Side-chain replacements in a minibinder against an ArsR-type protein

One leucine on the target sits ringed by side chains from two binder helices, with a greasy patch around it and acidic residues toward the edges of the site. It belongs to an HTH arsR-type domain-containing protein from Ligilactobacillus.

Target sequence: MMTVGSGLSSRQSKILNDFENELDVLTALADDKRQHLITLLCEHSREGLTVSEITRMMPITQPAVSHHLKILRKAGLVTYDKRGLESIYRLTLREPFERLEKNIHAMSVWIN

Starting binder, 90 residues: SPEIEKQKKEIKKRIRKIFKEADEQIKKIKALEGNLNDFQKKYFEAAMDTIANLKKGFAEPGLSKIELELIEGMASFVLAALKKLLALIS

In silico complex, binder last:
């Protein structure tokens, strides 16, 4: 990743790092099963869902569900809380979308 | 309910507009493909793939209001990403 403070402003460094984060989000959303998984988590936003619960709701295997959740978590689109031995997954979509909108304005300033 | 169906129609109208705008951005970026570095090519391909999958999901029958709101949010994200890329390479 980029070296902090070595010839780029804090704002320029943030914009470039955000491009990599945006690619992770775009990649995570480029699969119809992951989009379906996002829908399920949204419908169950209050209680969240475990891997086992998601597996019962989708026509894919539990290892495939776990794989998709890892991709979504890397992109910052889901998070989980530990409850005993279980991980309860929930959406965190709002923050990545808000960050991208702000970066379009900031990038216009940086490029010019 | 009739109110929910009205809200779904409004959301669908906004989604179609977003898709039209995204297609316009994609056309402009393709015209400037020679300006894309390797990272920007991956970024552009991921954005195009995401829009295609969103269009596929949008074409499904019986979408709920929440499914439509999610499609709108994700489509808005991709449109913003495409606009950001175009601004950078223009």
């Amino acid at each position: 990743m980029m070296t902090v403070g070595s010839g780029l402003s804090s704002r320029q460094s943030k914009i470039l790092n955000d491009f990599e984060n945006e690619l992770d989000v775009l990649t995570a959303l480029a699969d119809d099963k992951r989009q379906h998984l996002i829908t399920l988590l949204c419908e169950h936003s209050r209680e969240g869902l475990t891997v086992s619960e998601i597996t019962r709701m989708m026509p894919i295997t539990q290892p495939a569900v776990s794989h998709h959740l890892k991709i979504l978590r890397k992109a910052g689109l889901v998070t989980y809380d530990k409850r005993g031995l279980e991980s309860i997954y929930r959406l965190t979509l709002r923050e990545p979308f808000e960050r991208l909108e702000k970066n379009i304005h900031a990038m216009s300033v940086w490029i010019n | 309910s009739p109110e929910i169906e009205k809200q779904k129609k409004e959301i669908k109208k906004r989604i179609r507009k977003i898709f039209k705008e995204a297609d316009e951005q994609i056309k402009k970026i393709k015209a400037l493909e020679g300006n894309l570095n390797d990272f920007q090519k991956k970024y552009f391909e991921a954005a195009m793939d995401t829009i295609a999958n969103l269009k596929k999901g949008f074409a499904e029958p019986g979408l709920s209001k929440i499914e439509l709101e999610l499609i709108e949010g994700m489509a808005s994200f991709v449109l913003a990403a495409l606009k950001k890329l175009l601004a950078l390479i223009s």

However plausible they seem, the structures and binding effects here are computed, not measured.

That leucine is target L26, and the helices around it are the binder's second and third. Each step makes one or more replacements in the incumbent, the best binder so far.

Step 1. Binder E67, on helix 3, rests against target T39, close to the like charge of target E43. Good or bad for binding: E to K at position 67? Prediction: good. The lysine keeps the contact with T39, and the gain probably comes from ending the repulsion between two acids. This variant becomes the incumbent.

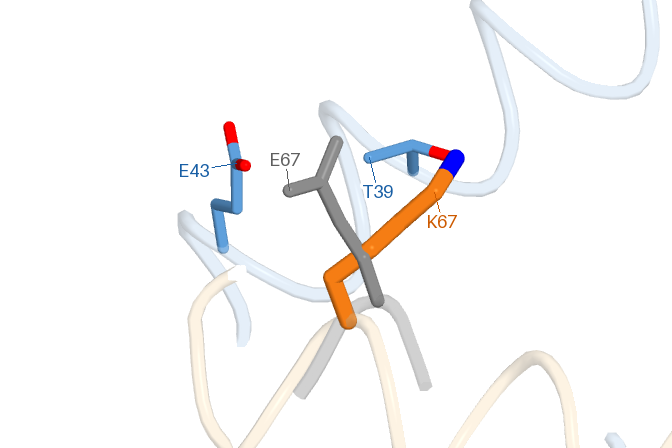
E to K at binder position 67, with the old side chain gray, the new one orange, and target T39 and E43 blue. Throughout, dashed lines are the polar contacts of just the one model drawn; the description keeps to bonds found in a majority of the models.

Step 2. Binder Y43, on helix 2, touches target F19, E22, L23 and L26 and hydrogen-bonds to E22, while binder K67 meets target T39. Do Y to L at position 43 and K to A at position 67 leave the target bound more firmly than the incumbent does? Prediction: no, far less firmly. The binder cannot be placed reliably, so there are no new contacts to read. Losing the well-connected tyrosine is a plausible cause, though this step cannot separate the two replacements.

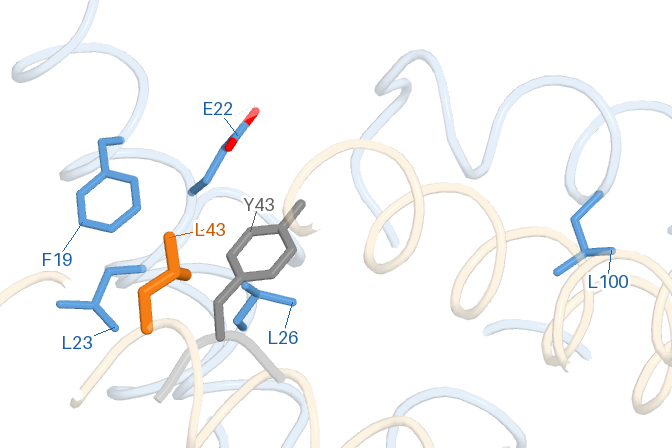
Y to L at binder position 43, with target F19, E22, L23 and L26.

Step 3. Binder P2, on helix 1, has no lasting contact with the target, whereas K84, on helix 3, lies against target F19 and forms a salt bridge with target E22. Does binding get worse or better with P to E at position 2 and K to Y at position 84? Prediction: much worse, most likely. The new glutamate makes no steady contact, and the tyrosine touches F19 and E22 without the salt bridge. The lost charge pair is the natural suspect, although position 2 may contribute.

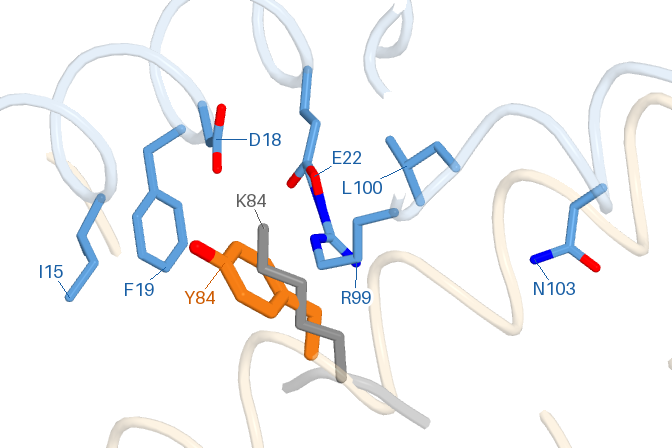
K to Y at binder position 84, with nearby target residues including F19 and E22.

Step 4. On helix 2, binder F39 covers target F19, E20 and L23, next to binder Y43 and its hydrogen bond to target E22. Good or bad for binding: F to M at position 39 with Y to I at position 43? Prediction: bad. The methionine only grazes E20 and L23, and the isoleucine reaches L23 alone. Binder A81 gains packing against E22 as K84 loses it. Together, the two rings appear to cover this patch better than their substitutes.

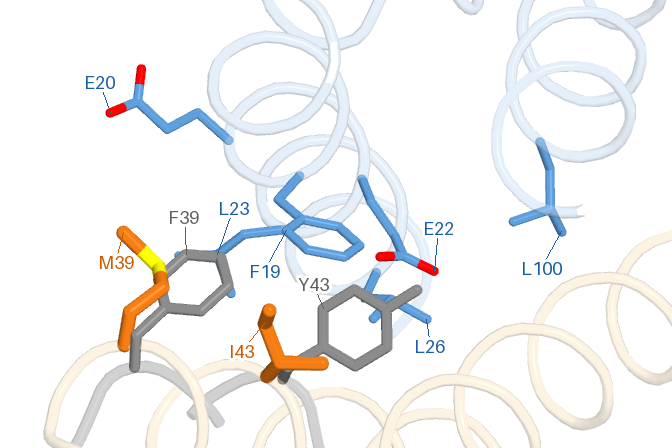
F to M at binder position 39 and Y to I at 43, with target F19, E20, E22 and L23.

Step 5. Binder T50, on helix 2, hydrogen-bonds to the backbone of target L26 and A30 and leans on target L29. Is the target held more firmly after T to I at position 50? Prediction: no, far less firmly. Isoleucine touches all three residues but has no hydroxyl to bond with them. Binder N53 also loses its hydrogen bond to A30, while binder A47 and L54 part from target L26 and Q35, respectively. Greasy bulk seems a poor trade for a polar anchor here.

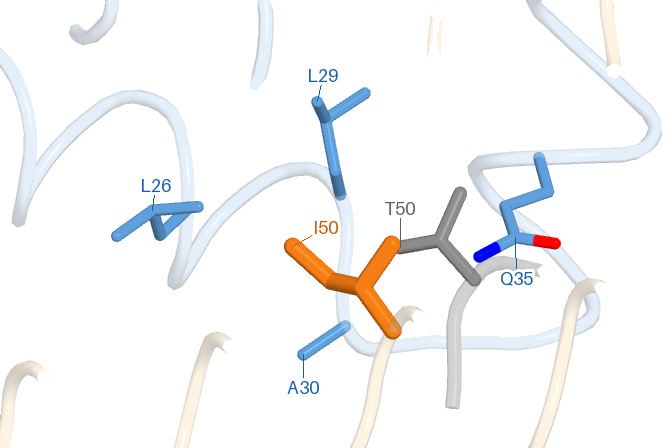
T to I at binder position 50, with target L26, L29, A30 and Q35.

Step 6. Binder K67 lies against target T39. Can you tell whether binding gets worse or better with K to Q at position 67? Prediction: most likely neither. Neutral glutamine makes the same contact, which suggests that step 1 owes more to removing a negative charge than to adding a positive one. The incumbent keeps its lysine.

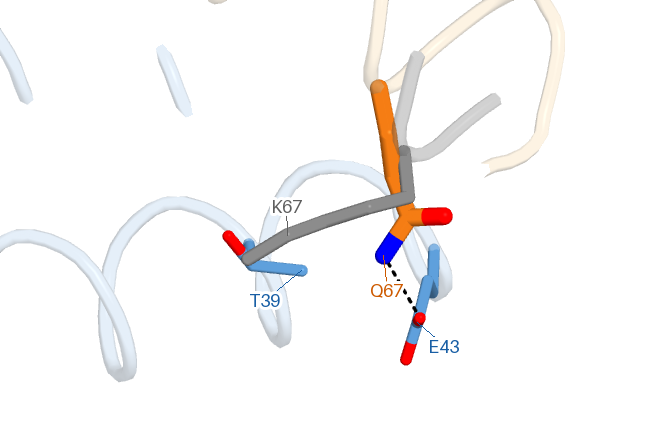
K to Q at binder position 67, with target T39 and E43.

Step 7. Binder V78, on helix 3, sits against target L26. Good or bad for binding: V to I at position 78? Prediction: bad. Although larger, isoleucine hardly touches L26, and a new contact between binder K84 and target M107 does not compensate. There may be too little room for the extra carbon.

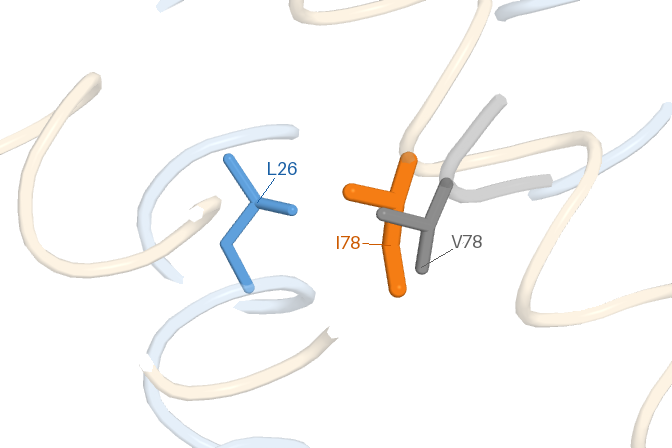
V to I at binder position 78, with target L26.

Step 8. Binder D49, on helix 2, touches target A30. Does D to P at position 49 leave the target bound more firmly? Prediction: no, about as firmly. Proline keeps that contact, binder T50 gains a backbone hydrogen bond with target Q35, and binder K67 forms a salt bridge with target E43. These additions do not explain the unchanged result, though proline's usual cost to a helix might offset them. The incumbent stays.

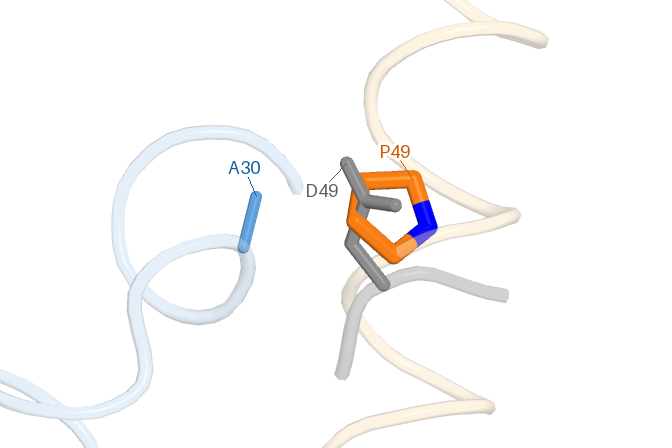
D to P at binder position 49, with target A30.

Step 9. Binder T50 bonds to the target backbone at L26 and A30, and binder L70, on helix 3, meets target T39 and C42. Does binding get worse or better with T to I at position 50 and L to A at position 70? Prediction: worse, most likely. Isoleucine again packs without hydrogen bonds, and the alanine touches only C42. Binder A47 and V78 lose L26, and N53 its bond to A30, but binder S64 and K67 now reach target E43, and M74 reaches target I38. The setback is smaller than in step 5, hinting that the alanine offsets some harm.

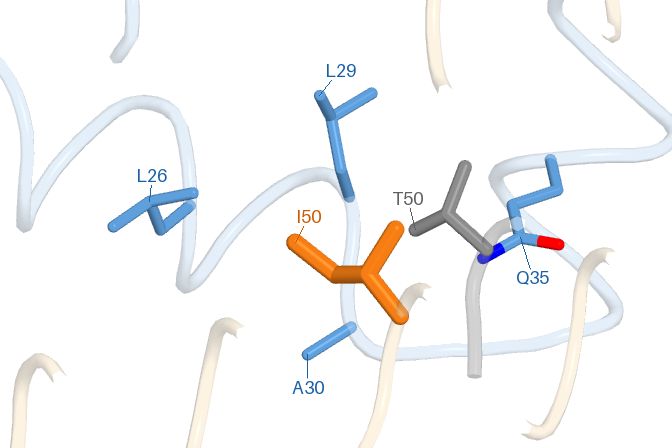
T to I at binder position 50, one of the paired replacements, with target L26, L29, A30 and Q35.

Step 10. Return to binder V78 and its contact with target L26. Good or bad for binding: V to A at position 78? Prediction: good. Alanine only brushes L26, but binder T50 gains a backbone hydrogen bond with target Q35. Taken with step 7, this suggests that a small side chain lets the neighboring helix settle against the target. The new incumbent carries K67 and A78.

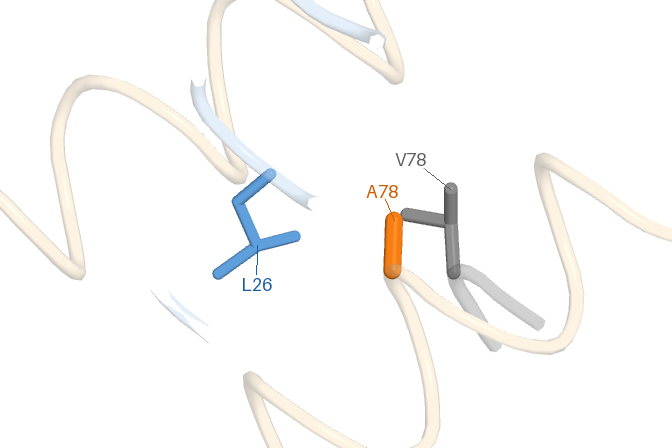
V to A at binder position 78, with target L26.

Step 11. Binder A78 skims target L26, while binder K84 touches target F19 and M107 and pairs its charge with target E22. Is the target bound more firmly with A to I at position 78 and K to I at position 84? Prediction: no, far less firmly. No trustworthy arrangement of the complex emerges. Crowding at 78 and a missing salt bridge at 84 would both fit earlier steps, but their shares are unknown.

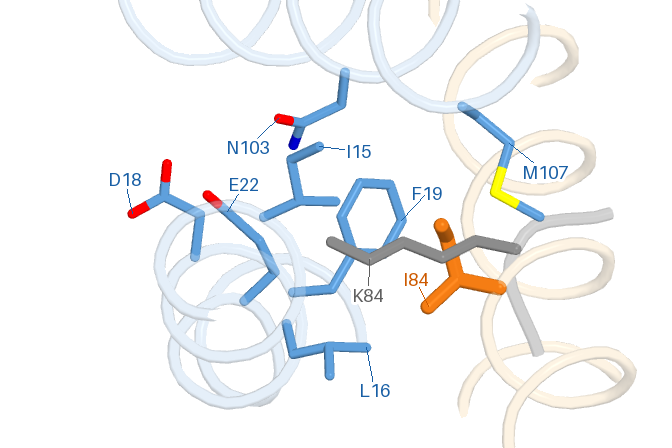
K to I at binder position 84, with target residues including F19, E22 and M107.

Step 12. Binder K67 still rests on target T39. Would you expect binding to get worse or better with K to A at position 67? Prediction: most likely neither. Alanine scarcely reaches T39, so that contact seems to matter little, which also points to the lost tyrosine as the trouble in step 2. The incumbent is unchanged.

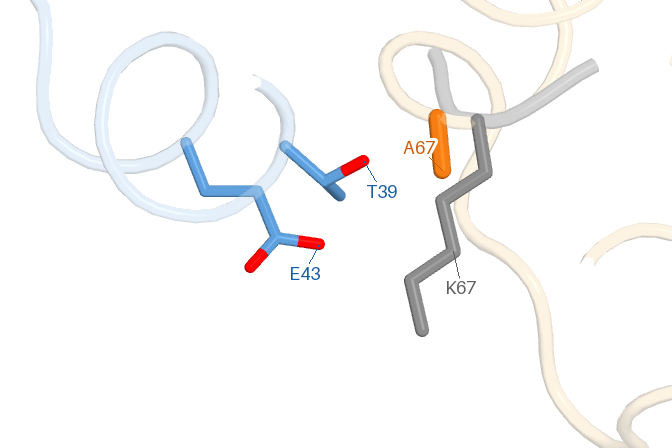
K to A at binder position 67, with target T39 and E43.

Step 13. In the incumbent, K67 meets target T39, and L70 lies across target I38, T39 and C42. Good or bad for binding: K to A at position 67 with L to A at position 70? Prediction: good. A70 keeps T39 and C42, while A67 grazes target T39 and E43. Binder S64 now hydrogen-bonds to E43, binder I66 packs against it, and binder M74 reaches target Q35. Since the replacement at 67 is neutral alone, the gain probably comes from shrinking position 70, perhaps by letting this end of the helix approach more closely. Both alanines enter the incumbent.

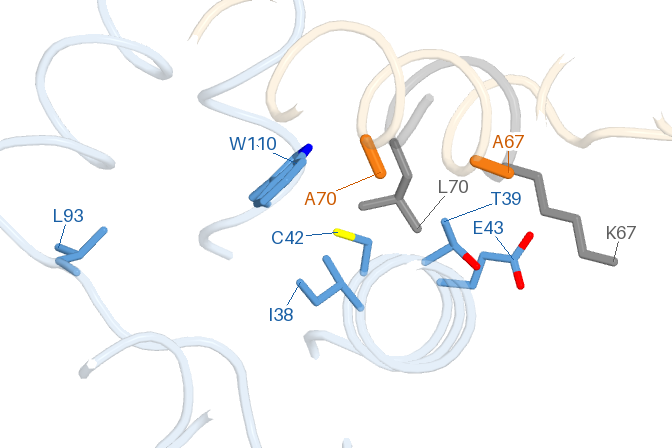
K to A at binder position 67 and L to A at 70, with target I38, T39, C42 and E43.

Step 14. Binder T50 has hydrogen bonds with target L26, A30 and Q35, and binder A70 touches target T39 and C42. Do T to V at position 50 and A to L at position 70 leave the target bound more firmly? Prediction: no, less firmly. Valine, shaped like threonine but lacking its hydroxyl, meets target L26, L29 and A30 without those bonds. The leucine regains target I38, and binder K56 gains a salt bridge with target D32. The missing hydroxyl, the restored bulk or both could be responsible.

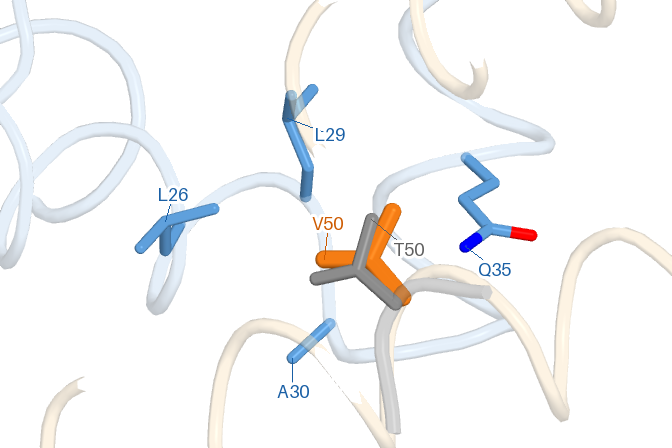
T to V at binder position 50, with target L26, L29, A30 and Q35.

Step 15. Binder R14, on helix 1, makes no persistent contact with the target. Does binding get worse or better with R to G at position 14? Prediction: most likely neither. Glycine makes none either, and its tendency to loosen helices has no evident effect here. The incumbent stands.

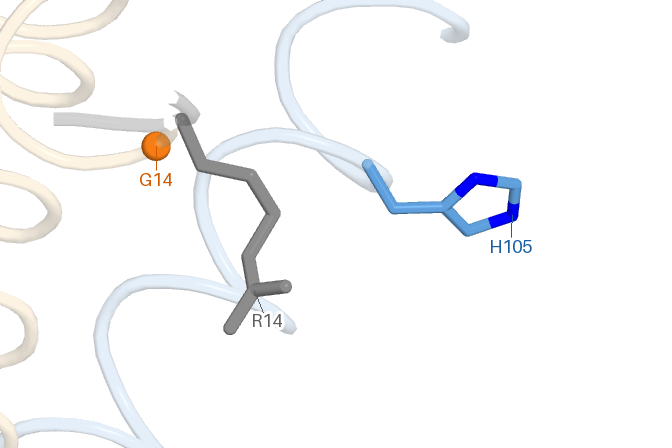
R to G at binder position 14, with target H105.

Step 16. Take the same unengaged binder arginine. Good or bad for binding: R to K at position 14? Prediction: neither good nor bad. Lysine preserves the charge and likewise finds no regular partner, presumably because this position lies outside the interface. The arginine stays.

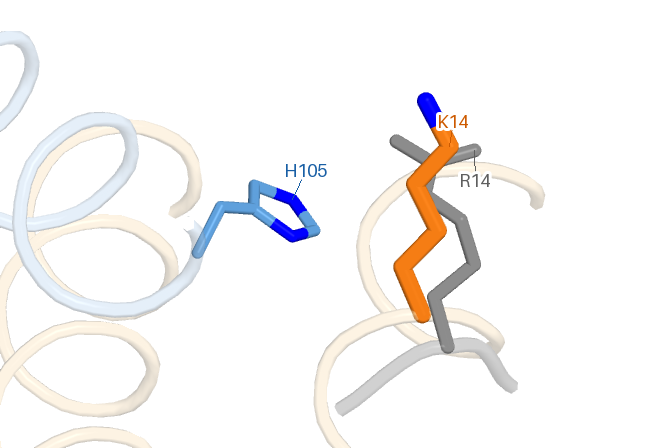
R to K at binder position 14, with target H105.

The best design overall is that of step 13, predicted to bind far better than the start and with a confidently modelled interface. Its net replacements are E to A at position 67, L to A at position 70 and V to A at position 78.

Final sequence: SPEIEKQKKEIKKRIRKIFKEADEQIKKIKALEGNLNDFQKKYFEAAMDTIANLKKGFAEPGLSKIALEAIEGMASFALAALKKLLALIS

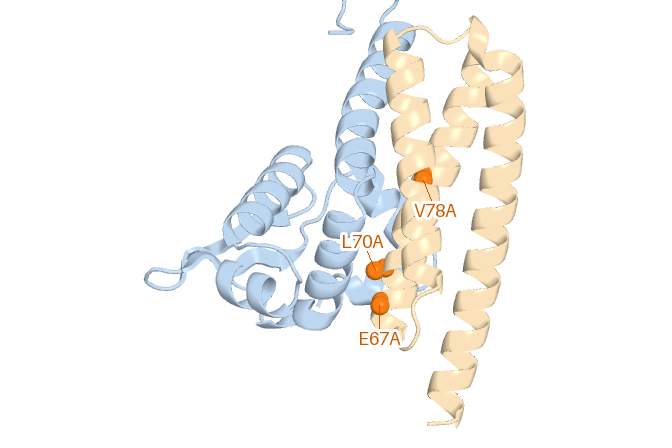
The final complex, with the target pale blue, the binder pale orange and the side chains that differ from the start as orange spheres.

What, then, does this target want from a binder? The predictions favor aromatic rings at binder positions 39 and 43 over target F19 and L23, a threonine at 50 bonding to the target backbone, and a lysine at 84 paired with target E22, although only position 50 among these is tested alone. Binder F77 and M74 add hydrophobic contact around target L29, but no step probes them.

Around those anchors, the predictions favor small side chains, with alanine at binder positions 70 and 78, while lysine, glutamine and alanine serve about equally at 67. They weigh against an acid facing target E43, extra bulk at 78, and giving up a hydrogen bond or salt bridge at the anchors for more greasy surface.